# Recognizing the head closure knob with a helical minibinder

A tryptophan sits on one strand of the head closure knob, our target, offering a broad ring for packing and an NH group for hydrogen bonding. Around it lie other aromatic residues, polar loops and a largely hydrophobic helix. The binder is a 94-residue helical miniprotein.

Target sequence: MGINLHGVVRGIITSVYPDEAITLYQADGQQNVKGVIKAMYKAPQAVKGNIQPLDTQTLAQLERIGDTKASMNAFLYSDPASPVKGTQRLPTMRGGDIIQRSDGTYWLITSLIEDWNAVGWCNVGITQQVTPPDFSASEWVGGGDGA

Starting binder: DSLDDYINELINALKEIKEEIKLIKRRKKRGRSRRQRRRDKRKFRRLVRKITNSARRLQRYLKRNGYGEEADDVSKILPELKPFFRQVTRKLLQ

In silico complex, binder last:
């Protein structure tokens, strides 16, 4: 079968709803810095996304998985080798994967509603962060490698 | 009744729904009646079923003829389309 059906489907979707340029910061553990637990993140990744207000079906999905914090959902088109994950149990609410929208706002990924990471997309619940995340403990922030 | 026939049926259904969505967007922008909105919704639902059925027929044909990996690839397009169809319904048909 010589036709890329995924490519055809993506072409249809984007012809109606263009993708948004999104920066993804994947959670990468935590570090104790002078007695304060700080989240660590992998280097930022550019991904495409489509962010939506919650509809009744998505609200029902979120309720079934116990997510009471999401205020919107996002379809993320990311690298299958780096699967997007919902919030894990951490000392703070800021310990999960983070996206930055094209308007500069930061959103915590609260849950994984539909997991198709293996084929390069997912549907996630998100909630806006009032304060920008603290990236200072992340290895890439200190100038990377000095190179 | 060939592999090409099944593929073309699915591709044509996908093209048809793409064009119908464009028309729905245009009608909504120009101020469509409630009756036209209902007709748009019914036709959209019919086209979603056509795509679903066409994809299932292609998948079964591939599976019957020993193309299991290709059948799996076909099975993945419907989950990818489902959120988009919900988005169209919410934004354009309600």
């Amino acid at each position: 079968m010589g036709i890329n059906l995924h490519g055809v489907v993506r072409g249809i979707i984007t012809s109606v709803y263009p993708d948004e340029a999104i920066t993804l910061y994947q959670a990468d553990g935590q570090q104790n810095v002078k007695g304060v637990i700080k989240a660590m993140y992998k280097a930022p990744q550019a991904v495409k996304g489509n962010i939506q207000p919650l509809d009744t079906q998505t609200l029902a999905q979120l309720e079934r998985i116990g997510d009471t914090k999401a205020s919107m959902n996002a379809f993320l088109y990311s690298d299958p080798a780096s699967p997007v994950k919902g919030t894990q149990r951490l000392p703070t609410m800021r310990g999960g994967d983070i996206i930055q929208r094209s308007d500069g706002t930061y959103w915590l990924i609260t849950s994984l509603i539909e997991d198709w990471n293996a084929v390069g997309w997912c549907n996630v619940g998100i909630t806006q962060q009032v304060t920008p995340p603290d990236f200072s403990a992340s290895e890439w922030v200190g100038g990377g490698d000095g190179a | 009744d060939s592999l090409d026939d099944y593929i073309n049926e699915l591709i044509n259904a996908l093209k048809e729904i793409k064009e119908e969505i464009k028309l729905i967007k245009r009608r909504k922008k120009r101020g469509r009646s409630r009756r036209q909105r209902r007709r748009d919704k019914r036709k959209f639902r019919r086209l979603v079923r056509k795509i679903t059925n066409s994809a299932r027929r292609l998948q079964r044909y591939l599976k019957r003829n020993g193309y299991g990996e290709e059948a799996d690839d076909v099975s993945k397009i419907l989950p990818e389309l489902k959120p988009f169809f919900r988005q169209v319904t919410r934004k354009l048909l309600q």

Every structure and binding effect described here comes from computation, and none is measured. Each design is compared with the parent sequence, the best one up to that point. Swaps always refer to the binder.

## The target's N-terminus and first helix

The first design, I7E+L58E, replaces hydrophobic residues in binder helices 1 and 2. Their original contacts are unknown, because the starting binder cannot be placed reliably. Our calculations indicate that the pair favors complex formation, and it becomes the parent sequence. Binder E7 only grazes target M1, G2 and I3, while E58 makes no lasting contact, so direct interactions do little to explain the gain.

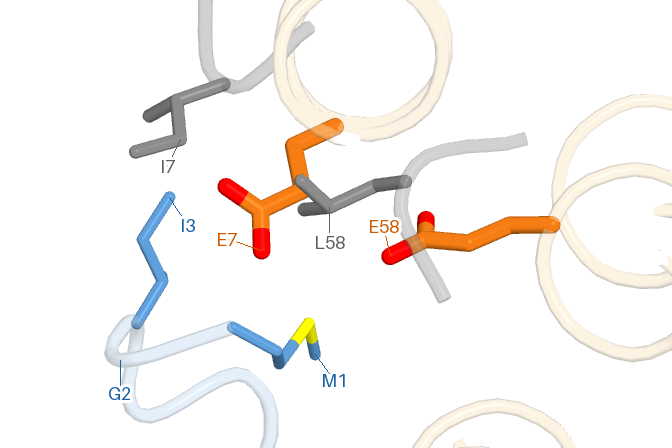
I7E+L58E near target M1, G2 and I3, with old side chains gray, new ones orange and target residues blue, as in all close-ups. Dashes in these pictures mark polar contacts in a single prediction; only those that persist from model to model count as bonds in the text.

E80Q+R90Q removes charges from helix 3, where the remaining swaps also lie. Binder E80 hydrogen-bonds to target H6 and rests against V9 and W121, while R90 skims target Q52 and P53. Judged against the parent sequence, the pair confers diminished predicted binding. No dependable pose emerges. The carboxylate at 80 may matter, though either swap could be responsible.

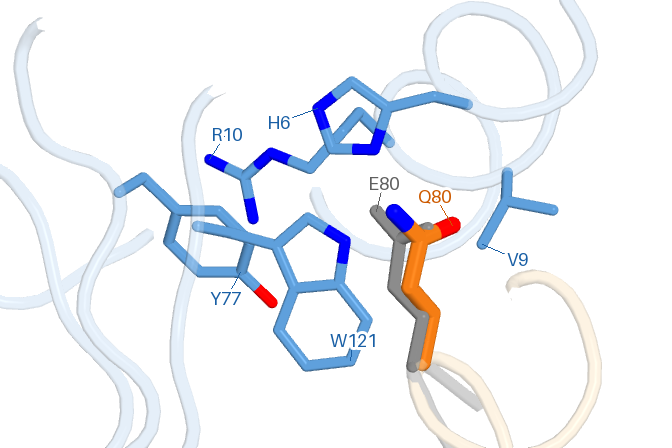
E80Q laid onto the earlier pose, with target H6, V9, R10, Y77 and W121.

## The aromatic rings of target F75 and Y17

In P83T+K91R, the outgoing proline lies against target F75, its backbone hydrogen-bonded to Q52, and the lysine leans on target Y17. Carrying these swaps, the binder is predicted to bind about as well as the parent sequence, which stays. Binder T83 keeps the F75 contact and now hydrogen-bonds to target E114, and R91 still meets Y17. Similar packing in both places may explain the tie.

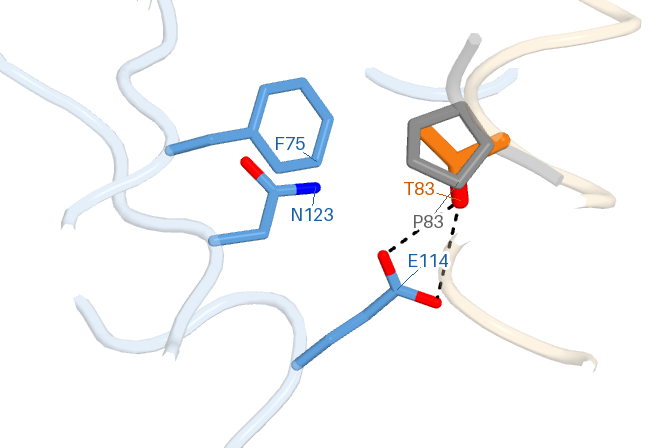
P83T with target F75, E114 and N123, the old binder laid onto the new pose.

F84L+Q87F alters binder F84, which nestles against target I13, V16 and Y17, and Q87, which also touches Y17. The predicted affinity trails that of the parent sequence, and the binder's placement becomes uncertain. Leucine may fill the hydrophobic patch less well, or a ring at 87 may crowd its neighbors.

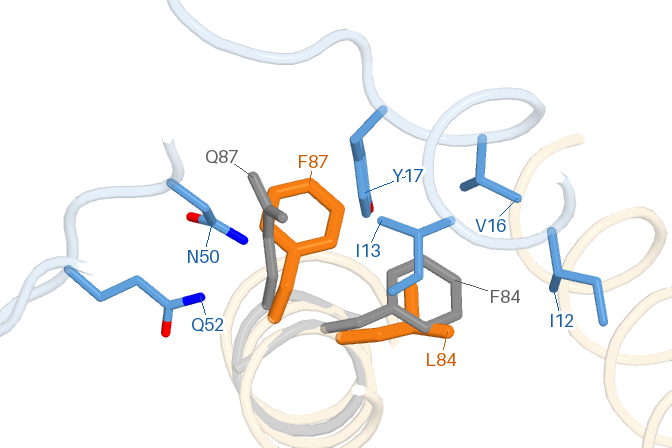
F84L+Q87F laid onto the earlier pose, with target I12, I13, V16, Y17, N50 and Q52.

F84Y+R86Q changes the same phenylalanine along with binder R86, which forms a salt bridge with target D55 and hydrogen bonds with Q52 and T58. The calculations indicate that this pair strongly disfavors complex formation, and they settle on no reliable arrangement. Burying a hydroxyl among nonpolar groups could be costly, but the arginine's loss cannot be assessed separately.

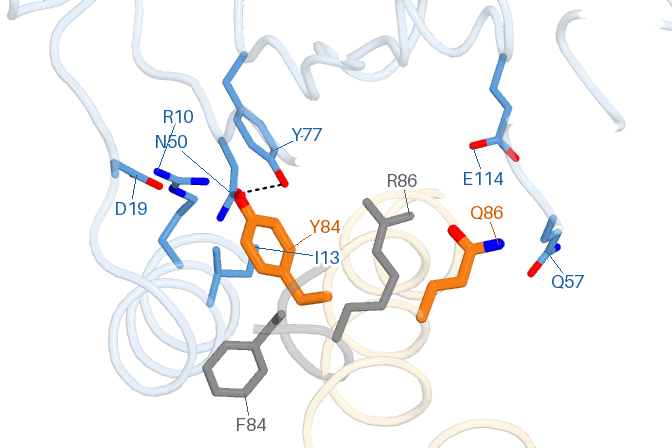
F84Y+R86Q with target R10, I13, D19, N50, Q57, Y77 and E114.

## The loop around target D55

P79D+R86N replaces that arginine and binder P79, which sits against target W116 and W121. Relative to the parent sequence, it confers weaker modelled binding. The binder shifts, leaving its D79 just brushing target W116 and its N86 just reaching target Q57. Aspartate may be a poor neighbor for the tryptophans and the acidic target E114.

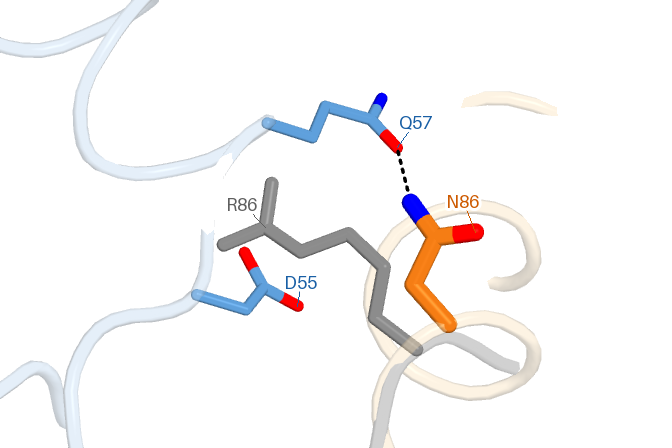
R86N with target D55 and Q57, the old binder laid onto the new pose.

R86K+R90H keeps a positive charge at the position paired with target D55 and changes the arginine that skims target Q52 and P53. With these swaps, the design is probably a weaker binder than the parent sequence, according to the prediction. Binder K86 forms its salt bridge with target E114 instead, and H90 hydrogen-bonds to D55. The rearranged network apparently fails to match the original.

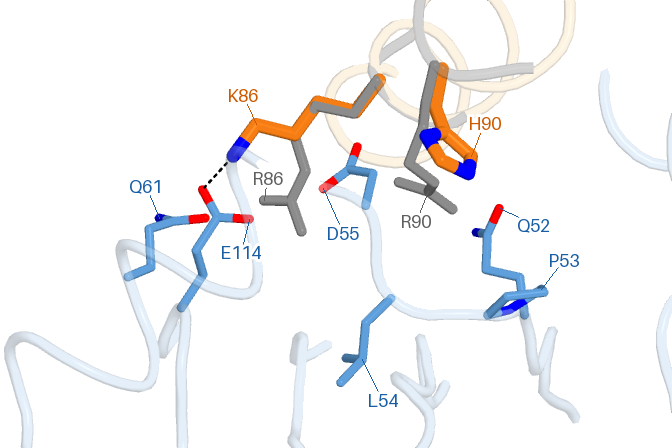
R86K+R90H with target Q52, P53, L54, D55, Q61 and E114, the old binder laid onto the new pose.

R86W+L92F puts aromatic rings in place of the D55-binding arginine and of binder L92, which has only glancing contact with target Y17. Its computed affinity falls below that of the parent sequence, with no well-defined complex. A bulky indole may fit poorly beside this polar loop.

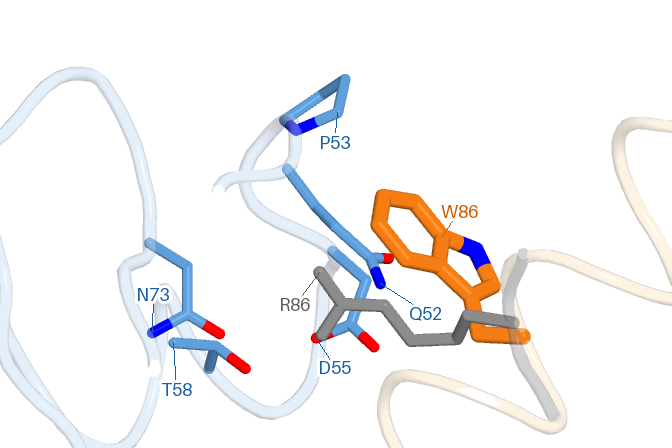
R86W laid onto the earlier pose, with target Q52, P53, D55, T58 and N73.

## From the helix face to the strands

I77A+L81R changes binder I77, which covers target L5 and V9, and L81, which covers target V9 and I13. Our calculations indicate that it heavily disfavors complex formation, and they yield no trustworthy pose. Alanine probably leaves a gap while arginine brings charge onto a greasy surface, although their shares are unknown.

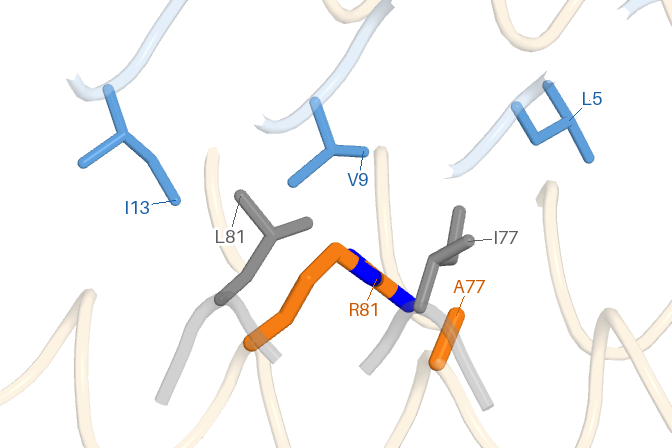
I77A+L81R laid onto the earlier pose, with target L5, V9 and I13.

P83V+R86G exchanges the proline on target F75 and removes the side chain that pairs with target D55. Judged against the parent sequence, it confers essentially no change in predicted binding and is not kept. Binder V83 contacts target F75 and W121, Q87 also reaches F75, and G86 has no stable partner. The salt bridge is therefore dispensable here, perhaps because added packing compensates. Its loss alone may not explain the earlier declines.

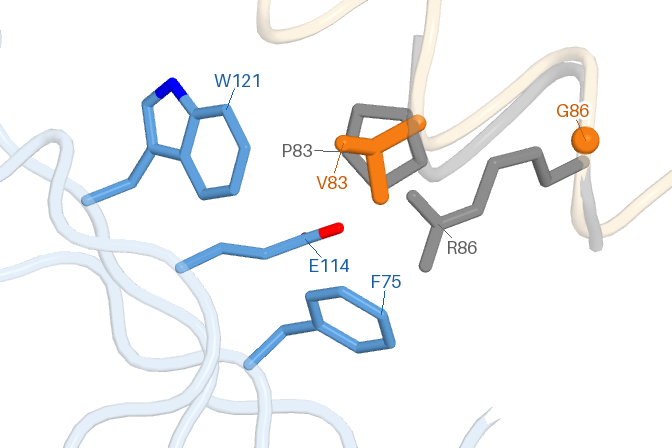
P83V+R86G with target F75, E114 and W121, the old binder laid onto the new pose.

P79S+Q87N replaces the proline against target W116 and W121 and shortens the amide side chain against target Y17. Carrying both, the design is predicted to be a much stronger binder, and it becomes the parent sequence. Binder S79 hydrogen-bonds to target E114. N87 keeps the Y17 contact and adds hydrogen bonds to target Q52 and the backbone of P53. In helix 1, binder L14 gains contact with target V8 and V9.

Serine can donate a hydrogen bond to a carboxylate that aspartate would repel, and the shorter amide seems well placed for the loop. Neither swap can take sole credit.

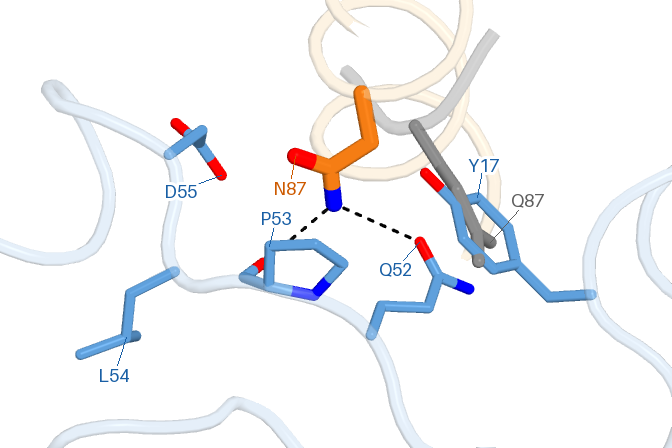
Q87N with target Y17, Q52, P53, L54 and D55, the old binder laid onto the new pose.

R86K+N87F alters binder R86, now engaging target D55 and Q57, and the asparagine bonded to target Q52 and P53. The expected affinity falls far short of that of the parent sequence, and the pose is no longer credible. Phenylalanine cannot supply the amide's hydrogen bonds, a plausible cause, though lysine at 86 also appeared in an earlier decline.

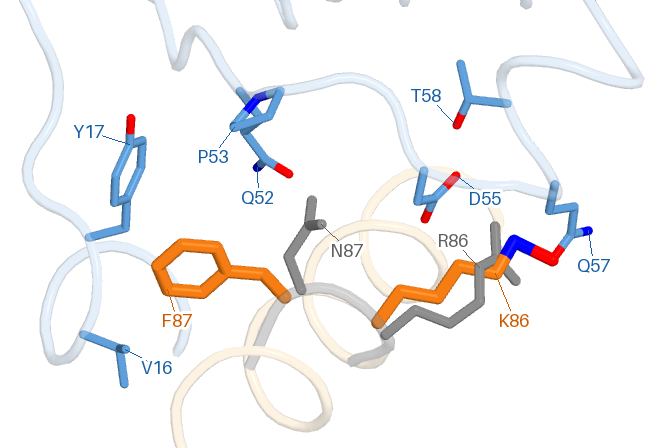
R86K+N87F with target V16, Y17, Q52, P53, D55, Q57 and T58.

## Along the target helix and beside W121

In I77L+E80W, the isoleucine touches target L5, H6 and V9, and the glutamate hydrogen-bonds to target H6 and Y77. The calculations indicate that the pair disfavors complex formation. Binder L77 keeps the same partners, while W80 spreads over target H6, V9, R10, I13, F75, Y77 and W121 without those hydrogen bonds. Broader packing seems not to replace the carboxylate, consistent with the design containing E80Q.

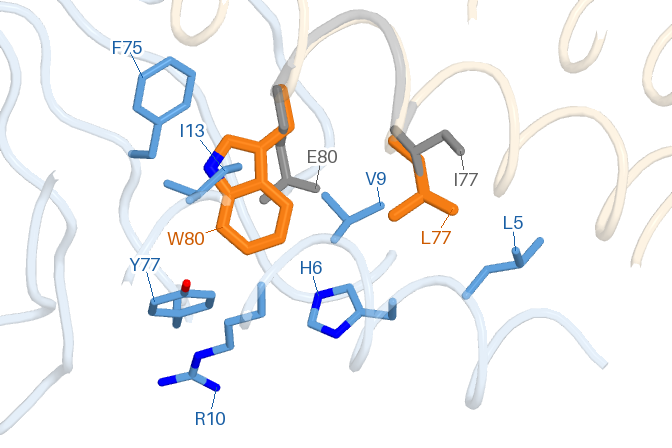
I77L+E80W with target L5, H6, V9, R10, I13, F75 and Y77.

F84L+V88W changes binder F84, now lying on target I12, I13, V16 and Y17, and V88, which touches target V16. Against the parent sequence, it confers greatly diminished predicted binding and leaves the docking unresolved. Tryptophan may be too large at 88. Every design replacing F84 fares worse, suggesting a snug fit for phenylalanine, but each also carries another swap.

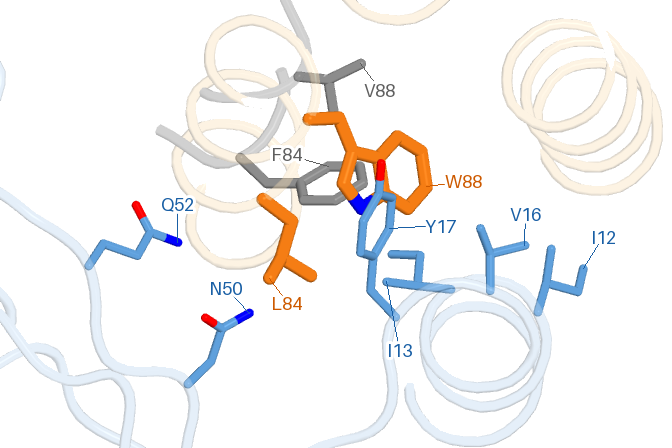
F84L+V88W with target I12, I13, V16, Y17, N50 and Q52.

K76S+I77L replaces a lysine lying along target W116 and V119 and the isoleucine on target L5, H6 and V9. With this pair, the design is predicted to bind more strongly than the parent sequence, and both swaps are kept. Binder S76 retains contact with target W116 and adds a hydrogen bond to W121, while L77 preserves the isoleucine's contacts. The new hydrogen bond is a plausible source of the gain, though neither swap is tested alone.

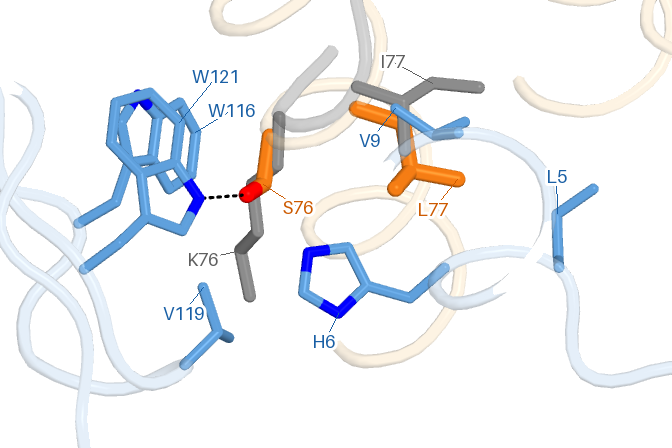
K76S+I77L with target L5, H6, V9, W116, V119 and W121.

## The whole interface

The best design carries I7E+L58E+K76S+I77L+P79S+Q87N. Its predicted binding is far better than that of the starting binder, and its interface is modelled with confidence.

Final binder: DSLDDYENELINALKEIKEEIKLIKRRKKRGRSRRQRRRDKRKFRRLVRKITNSARREQRYLKRNGYGEEADDVSSLLSELKPFFRNVTRKLLQ

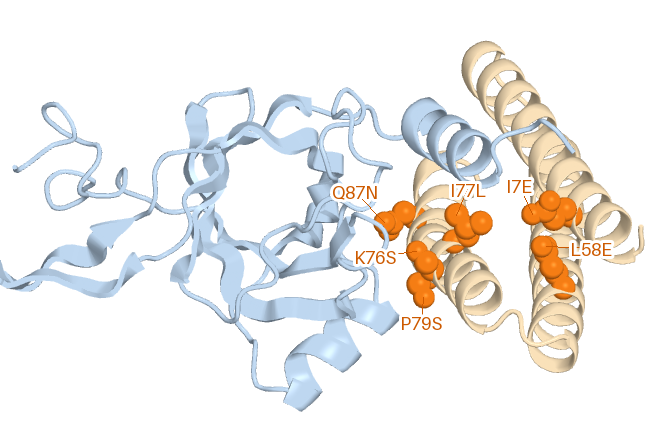
The final complex, with the target pale blue, the binder pale orange and side chains that differ from the start shown as orange spheres.

The predictions favor a hydrophobic stripe on binder helix 3 against the target helix: leucine or isoleucine at 77, leucine at 81, phenylalanine at 84 and valine at 88. Binder L10, I11 and L14 extend this surface from helix 1.

Around the stripe, they favor well-placed polar groups: serines at 76 and 79 for target W121 and E114, glutamate at 80 for target H6, R10 and Y77, and asparagine at 87 for target Q52 and the P53 backbone. Binder position 83 accepts proline, threonine or valine against target F75. Arginine at 86 suits target D55, although glycine is tolerated alongside valine at 83.

With the caution that every swap is tested in a pair, the predictions argue against shrinking or charging the stripe, replacing F84 or E80, placing aspartate at 79, and putting bulky aromatic rings at binder positions 86 to 88.